User: The target is a bacterial four helix bundle protein. Where does this 64-residue minibinder sit on it?

Target: MLRIYDVVLKMIAGLATIAEQIERRDSDLARQMRRAAASVALNTAEGMGNTAGHKRQRYQTALGSAREVMACVDVAKAMRYVTDVDADTVDHLDHVIATLVRLVRPGA

Starting binder: SEQWDEINRTIFKLFRGSKALRRLEARADAGDGGVLDRIAAARRSIDADVRELARLLREYRRDN

A model of the two together, with the target as the first chain:
Amino acid sequence: MLRIYDVVLKMIAGLATIAEQIERRDSDLARQMRRAAASVALNTAEGMGNTAGHKRQRYQTALGSAREVMACVDVAKAMRYVTDVDADTVDHLDHVIATLVRLVRPGA
Amino acid sequence: SEQWDEINRTIFKLFRGSKALRRLEARADAGDGGVLDRIAAARRSIDADVRELARLLREYRRDN
Repeated sequence: MLRIYDVVLKMIAGLATIAEQIERRDSDLARQMRRAAASVALNTAEGMGNTAGHKRQRYQTALGSAREVMACVDVAKAMRYVTDVDADTVDHLDHVIATLVRLVRPGA
Repeated sequence: SEQWDEINRTIFKLFRGSKALRRLEARADAGDGGVLDRIAAARRSIDADVRELARLLREYRRDN
């Protein structure tokens, strides 16, 4: 399993509890976060497998989706839908974003 | 949701398979040539699970 893809899957696994907590209060936000998380996984996988011509575009989409996941978590915290946010999950999300930022830069 | 639960189950299956593969590879590196067929089988199983996960994720995006 490739390095970045493994971290994306760890992030998604950690989001399961957060998404359930959100869903009890705001099912639209939970769906939005889950869709964004799925998009991170799909676009990261396609970027890893594609030719150089499309690779950066897929990573750019994955990055946007990862930032959307973070925004959903931030909204959930501000709305107090979640009482504790697992630090390991946030660390995985930060790692995913940092790696994707590197992968979308010219010359990376 | 039922679709998301299946996605999570597949992710954890991949984590278990990956851990098992790493253990087999360590044994081979230490000189146990008896595990090479098990390594090949584990790699095939992981490849199948990655393809299944991709299918489940696409289905989720389509339906939600």

Advisor: Its two helices lie against a helical surface, where target L9, I12, A13, A38 and L42 form a nonpolar patch bordered by target K10, R31, R34 and R35. All structures and shifts in binding here are computed predictions, with no measurement to confirm them. Each trial mutates the template, meaning the best binder so far, and residues are the binder's unless marked as the target's.

User: What does I11V do? I11, in helix 1, rests on target L9 and I12.

Advisor: By the model, binding becomes far less likely. No reliable pose emerges, but valine may be too short to fill that space.

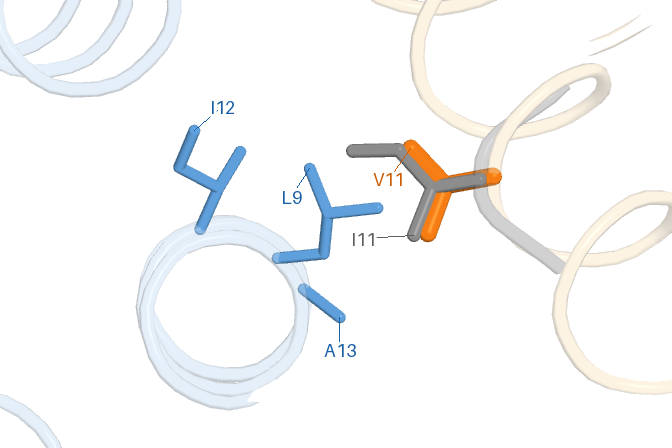
I11V by target L9, I12 and A13, with the old side chain gray, the new orange and the target's residues blue. In every panel, a dashed line is a polar contact in that particular model; some don't hold up in repeat predictions, and the text doesn't count them.

User: And L53F, where the helix 2 leucine touches target L9?

Advisor: This variant is predicted to be much less likely to bind. Its placement is uncertain; perhaps the rigid ring crowds the interface.

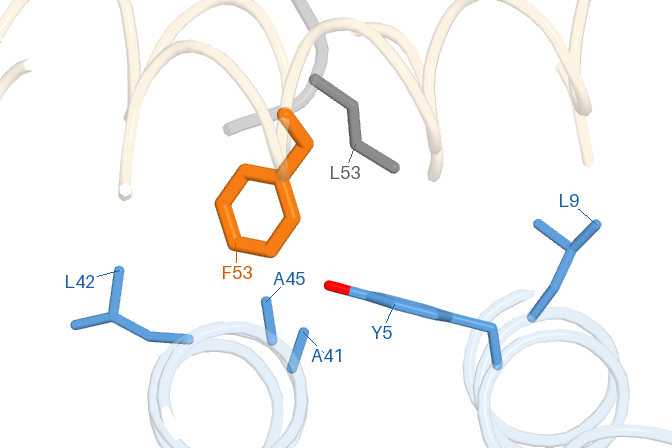
L53F near target Y5, L9 and L42.

User: W4 lies on target I12 and R34. R61 touches target A38 and L42, with a backbone hydrogen bond to target R35. What about W4I/R61D?

Advisor: The modelled chance of binding falls sharply, leaving no dependable pose. Losing the broad tryptophan ring could matter, though either mutation may be responsible.

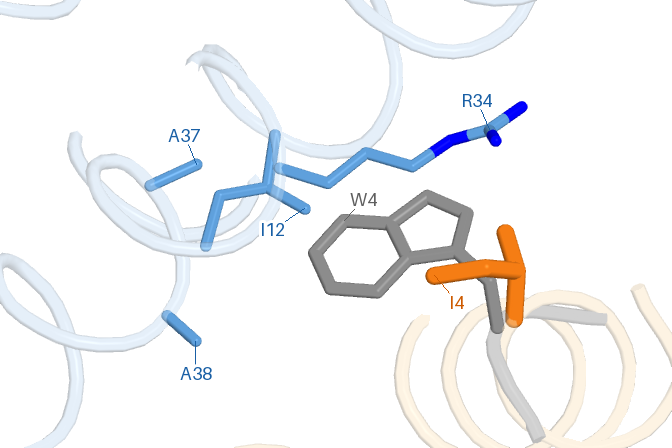
W4I beside target I12 and R34.

User: How does I11Y fare, at the contact with target L9 and I12?

Advisor: It is far less likely to bind, by the model, which cannot place it with confidence. With valine also losing, this spot seems sensitive to size and shape.

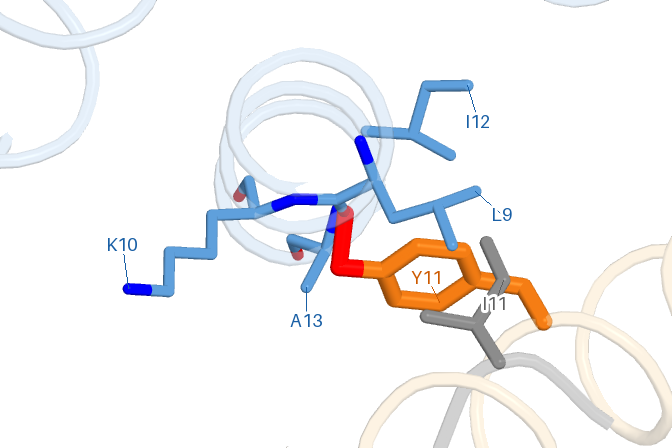
I11Y among target L9, I12 and A13.

User: W4R/Y60Q replaces the rings on target I12 and R34, and on target R34 and R35, respectively. What happens?

Advisor: Predicted binding becomes much less likely. No clear pose results, but both aromatic surfaces are gone, and target R34 might repel the new arginine.

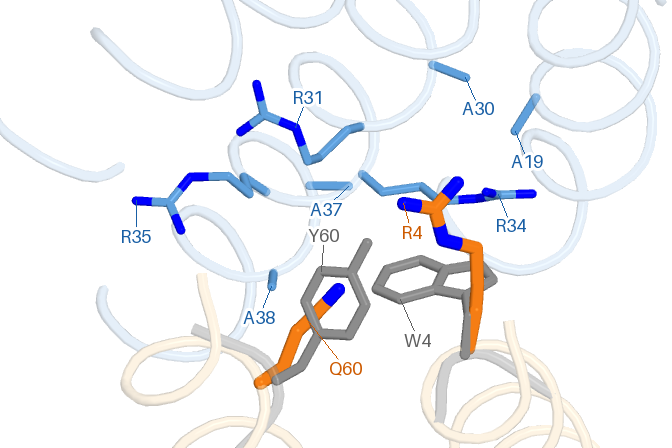
W4R/Y60Q near target R31, R34 and R35.

User: What of R58I/R61H? Both arginines touch target L42.

Advisor: The model rates it far less likely to bind. Without a trustworthy pose, contacts cannot explain the loss.

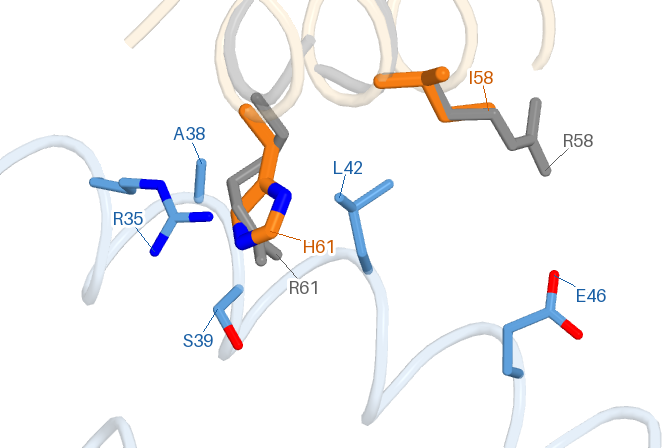
R58I/R61H by target R35, L42 and E46.

User: I11V/F15Y changes two neighbours of target L9; F15 also meets target K10. The result?

Advisor: Binding is much less likely in the prediction, and the pose is unresolved. I11V already loses alone, so this shows only that tyrosine does not rescue it.

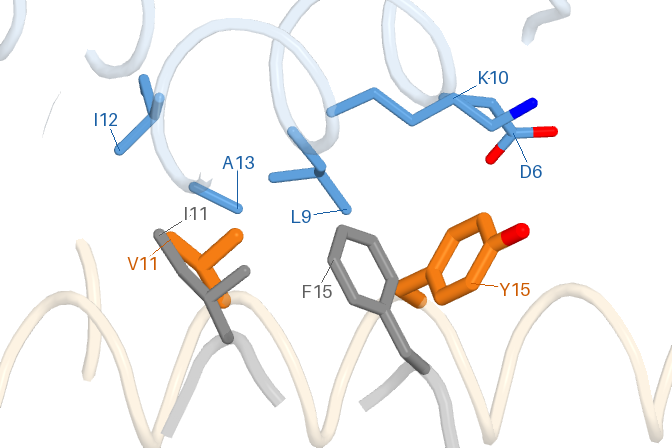
I11V/F15Y beside target L9, K10 and I12.

User: And S18Y/R58L? S18 grazes target M1, while R58 leans on target L42.

Advisor: The computed likelihood of binding drops steeply, with no settled pose. Added bulk at 18 or the missing arginine could be the cause.

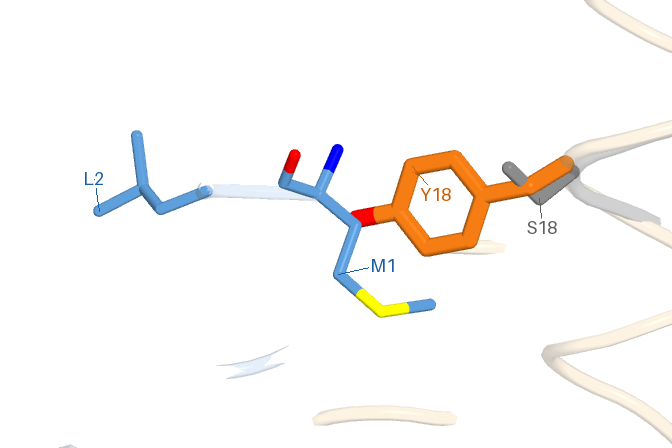
S18Y near target M1 and L2.

User: What does R58I do alone, beside target L42?

Advisor: It leaves the binder far less likely to bind, by the model. Its position is uncertain, but every replacement of R58 has lost, suggesting that arginine's reach or charge matters near target E46.

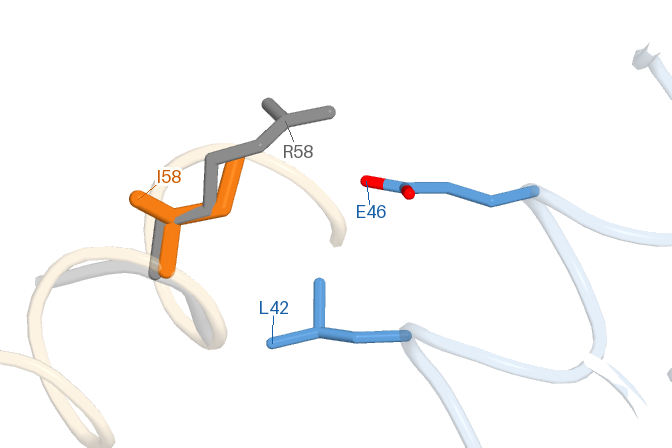
R58I by target L42 and E46.

User: F15 covers target L9 and K10, and L57 covers target A38 and L42. How about F15E/L57V?

Advisor: The model finds binding much less likely and offers no firm pose. Burying a charge and shortening a leucine could each spoil the nonpolar packing.

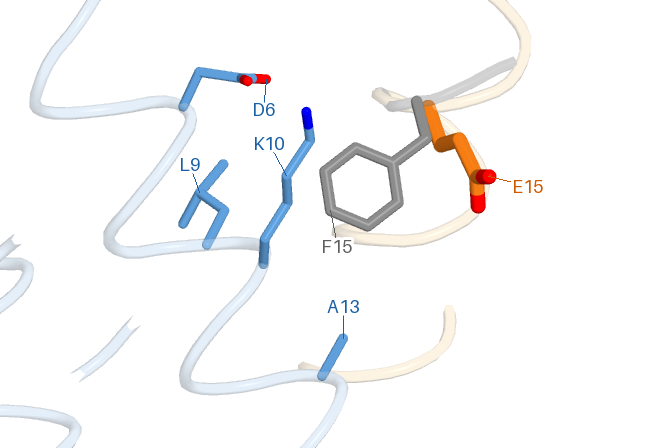
F15E among target D6, L9 and K10.

User: What about N8I/E59R? N8 brushes target I12, A13 and A16; E59 has no lasting target contact.

Advisor: This design is more likely to bind, by the model, and becomes the template. I8 settles on target A16 and L57 gains target A41, although R61 loses its backbone hydrogen bond. Isoleucine plausibly suits the alanine's methyl group better than a polar amide does, but E59R may contribute indirectly.

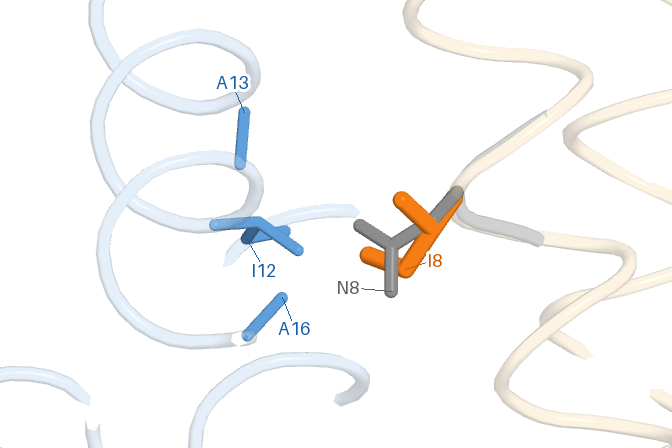
N8I beside target I12, A13 and A16.

User: In this template, I11 touches target L9 and I12, and F15 touches target L9, K10 and A13. What does I11F/F15I do?

Advisor: The swap makes predicted binding far less likely. No reliable pose forms; as with tyrosine, a ring may fit poorly at 11.

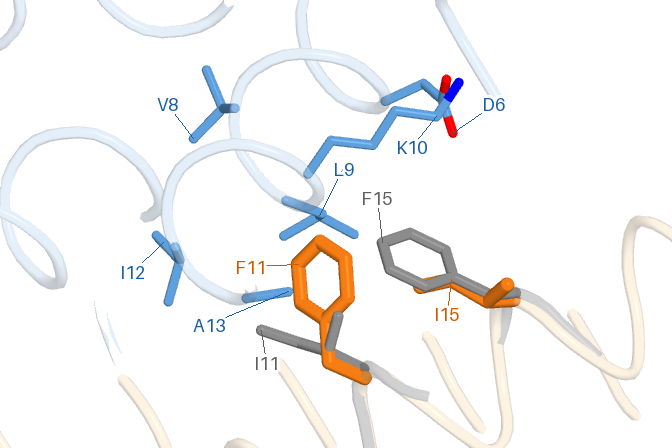
I11F/F15I near target L9, K10, I12 and A13.

User: And L14I/F15L, changing that same phenylalanine and the leucine on target M1?

Advisor: Binding is more likely, by the model, so both mutations join the template. I14 keeps target M1 and adds target L9, while L15 holds target L9 and K10 but releases target A13. The two aliphatic side chains may fit around target L9 better together.

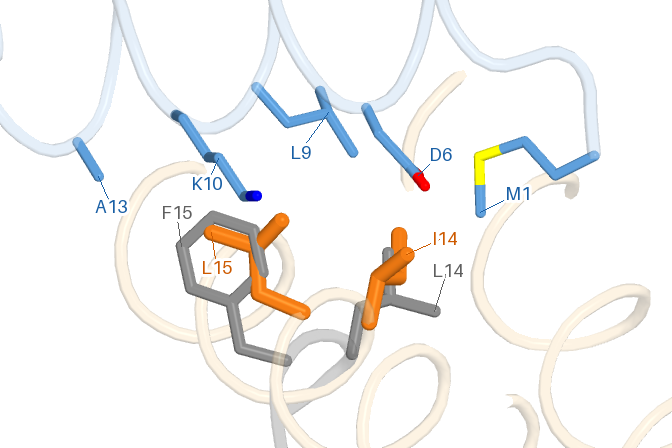
L14I/F15L by target M1, L9 and K10.

User: I8 sits on target A16, and L15 on target L9 and K10. What comes of I8W/L15K?

Advisor: The prediction is a much lower chance of binding, with no clear placement. Tryptophan may be too bulky, and lysine would bring a like charge toward target K10.

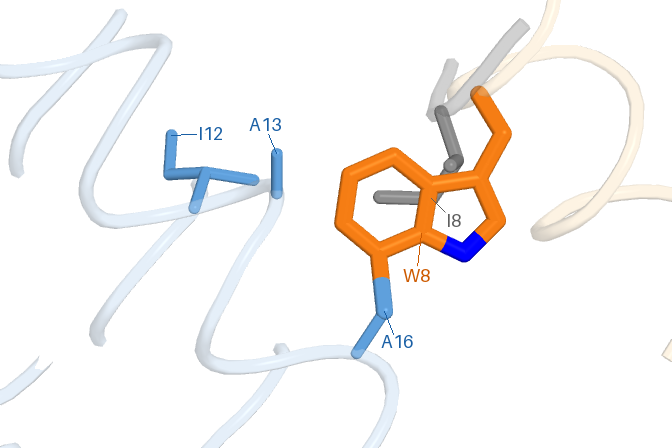
I8W near target I12, A13 and A16.

User: How about W4Y/I8M, with W4 on target I12 and R34, and I8 on target A16?

Advisor: By the model, it is far less likely to bind. Y4 keeps target R34 but loses target I12, M8 touches target A13 and A16, and S18 gains a hydrogen bond to target D6. The lost packing may outweigh those gains, though neither mutation is isolated.

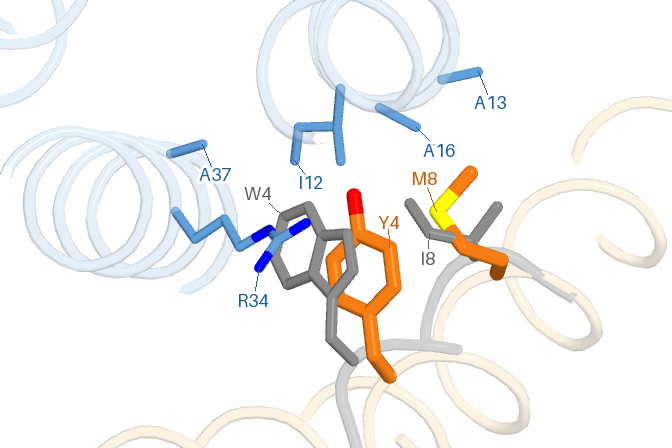
W4Y/I8M beside target I12, A16 and R34.

User: I11 meets target L9 and I12, while Y60 spans target R34, R35 and A38. What does I11L/Y60F give?

Advisor: A design the model considers less likely to bind. L11 adds target A13, but F60 retains only target A38, and I14 leaves target M1. Tyrosine's hydroxyl may help hold the ring against the target's arginines, or leucine may shift helix 1.

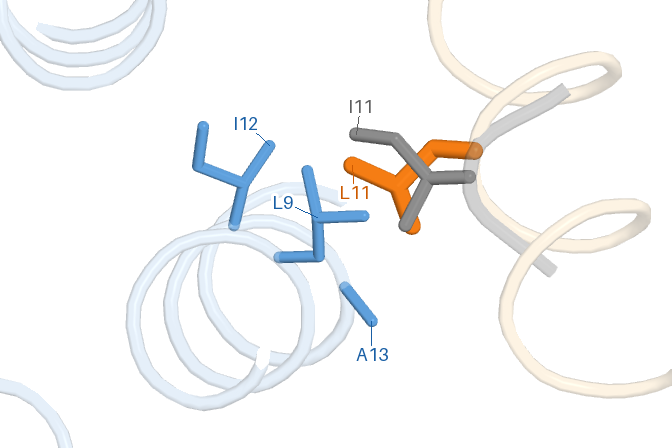
I11L among target L9, I12 and A13.

User: What about R61L? In the template, R61 rests on target L42.

Advisor: The modelled likelihood of binding rises, and this becomes the template. L61 lies against target R35, A38 and S39, and the backbone hydrogen bond to target R35 returns. Leucine probably helps by packing there without bringing positive charge near the target's arginine.

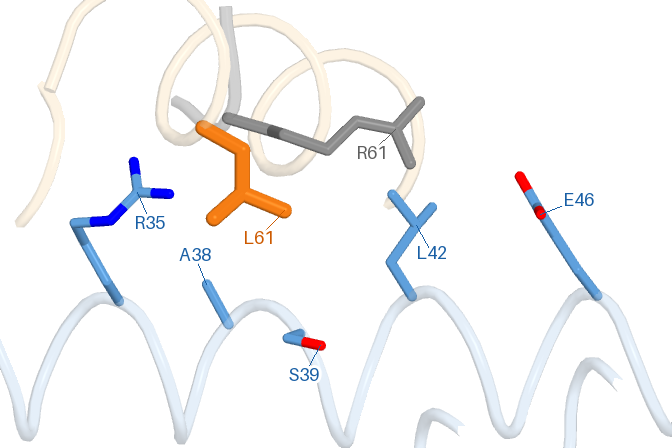
R61L by target R35, A38 and S39.

User: And W4D/S18R? W4 covers target I12 and R34, and S18 just reaches target D6.

Advisor: The pair is predicted to be less likely to bind, so the template stays. R18 forms a salt bridge with target D6, but D4 only skims target R34, L57 loses target A41, and Y60 loses target A38. The new charge pair apparently cannot repay the lost packing.

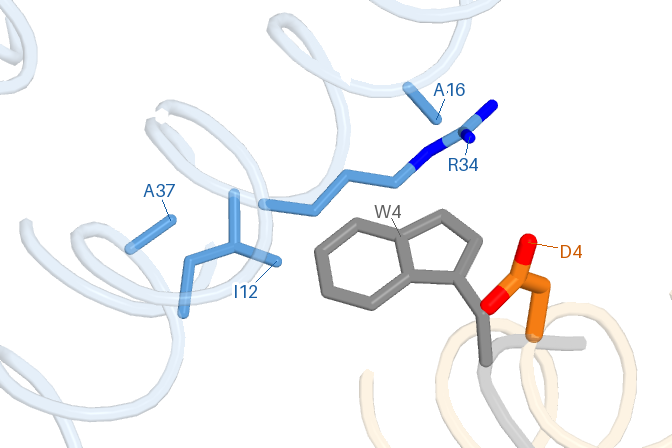
W4D near target I12 and R34.

User: Which design is best overall?

Advisor: The one carrying N8I/L14I/F15L/E59R/R61L. By the model, it is far more likely to bind than the start, and its interface is confidently predicted.

Final binder: SEQWDEIIRTIFKILRGSKALRRLEARADAGDGGVLDRIAAARRSIDADVRELARLLRRYLRDN

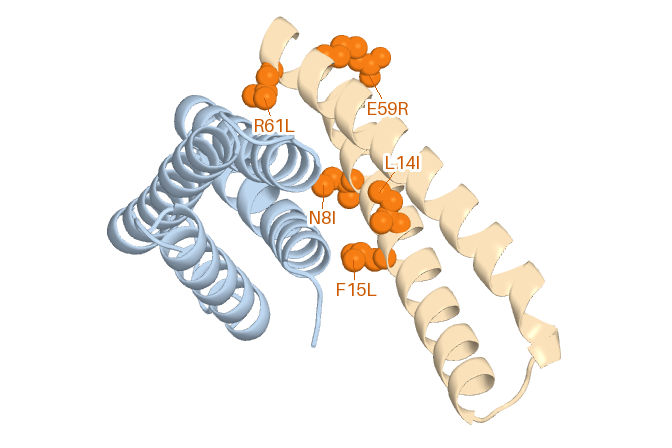
The final complex, with the target pale blue, the binder pale orange and the mutated side chains as orange spheres.

User: What does this target want from a binder?

Advisor: The predictions favor closely fitted nonpolar side chains. On helix 1, that means tryptophan at 4 over target I12 and R34, isoleucine at 11 on target L9 and I12, and aliphatic residues at 8, 14 and 15, though those three come from paired mutations. F12, never varied, covers target A13.

On helix 2, they favor keeping leucine at 53 and 57, tyrosine at 60 against target R34 and R35, and arginine at 58, which forms a salt bridge with target E46 in the final model. At 61, leucine is preferred over arginine beside target R35.

They disfavor rings at 11 or 53, valine at 11, and replacing R58. Less certainly, since the evidence is from paired mutations, they also argue against shrinking W4 or placing a charge at 15.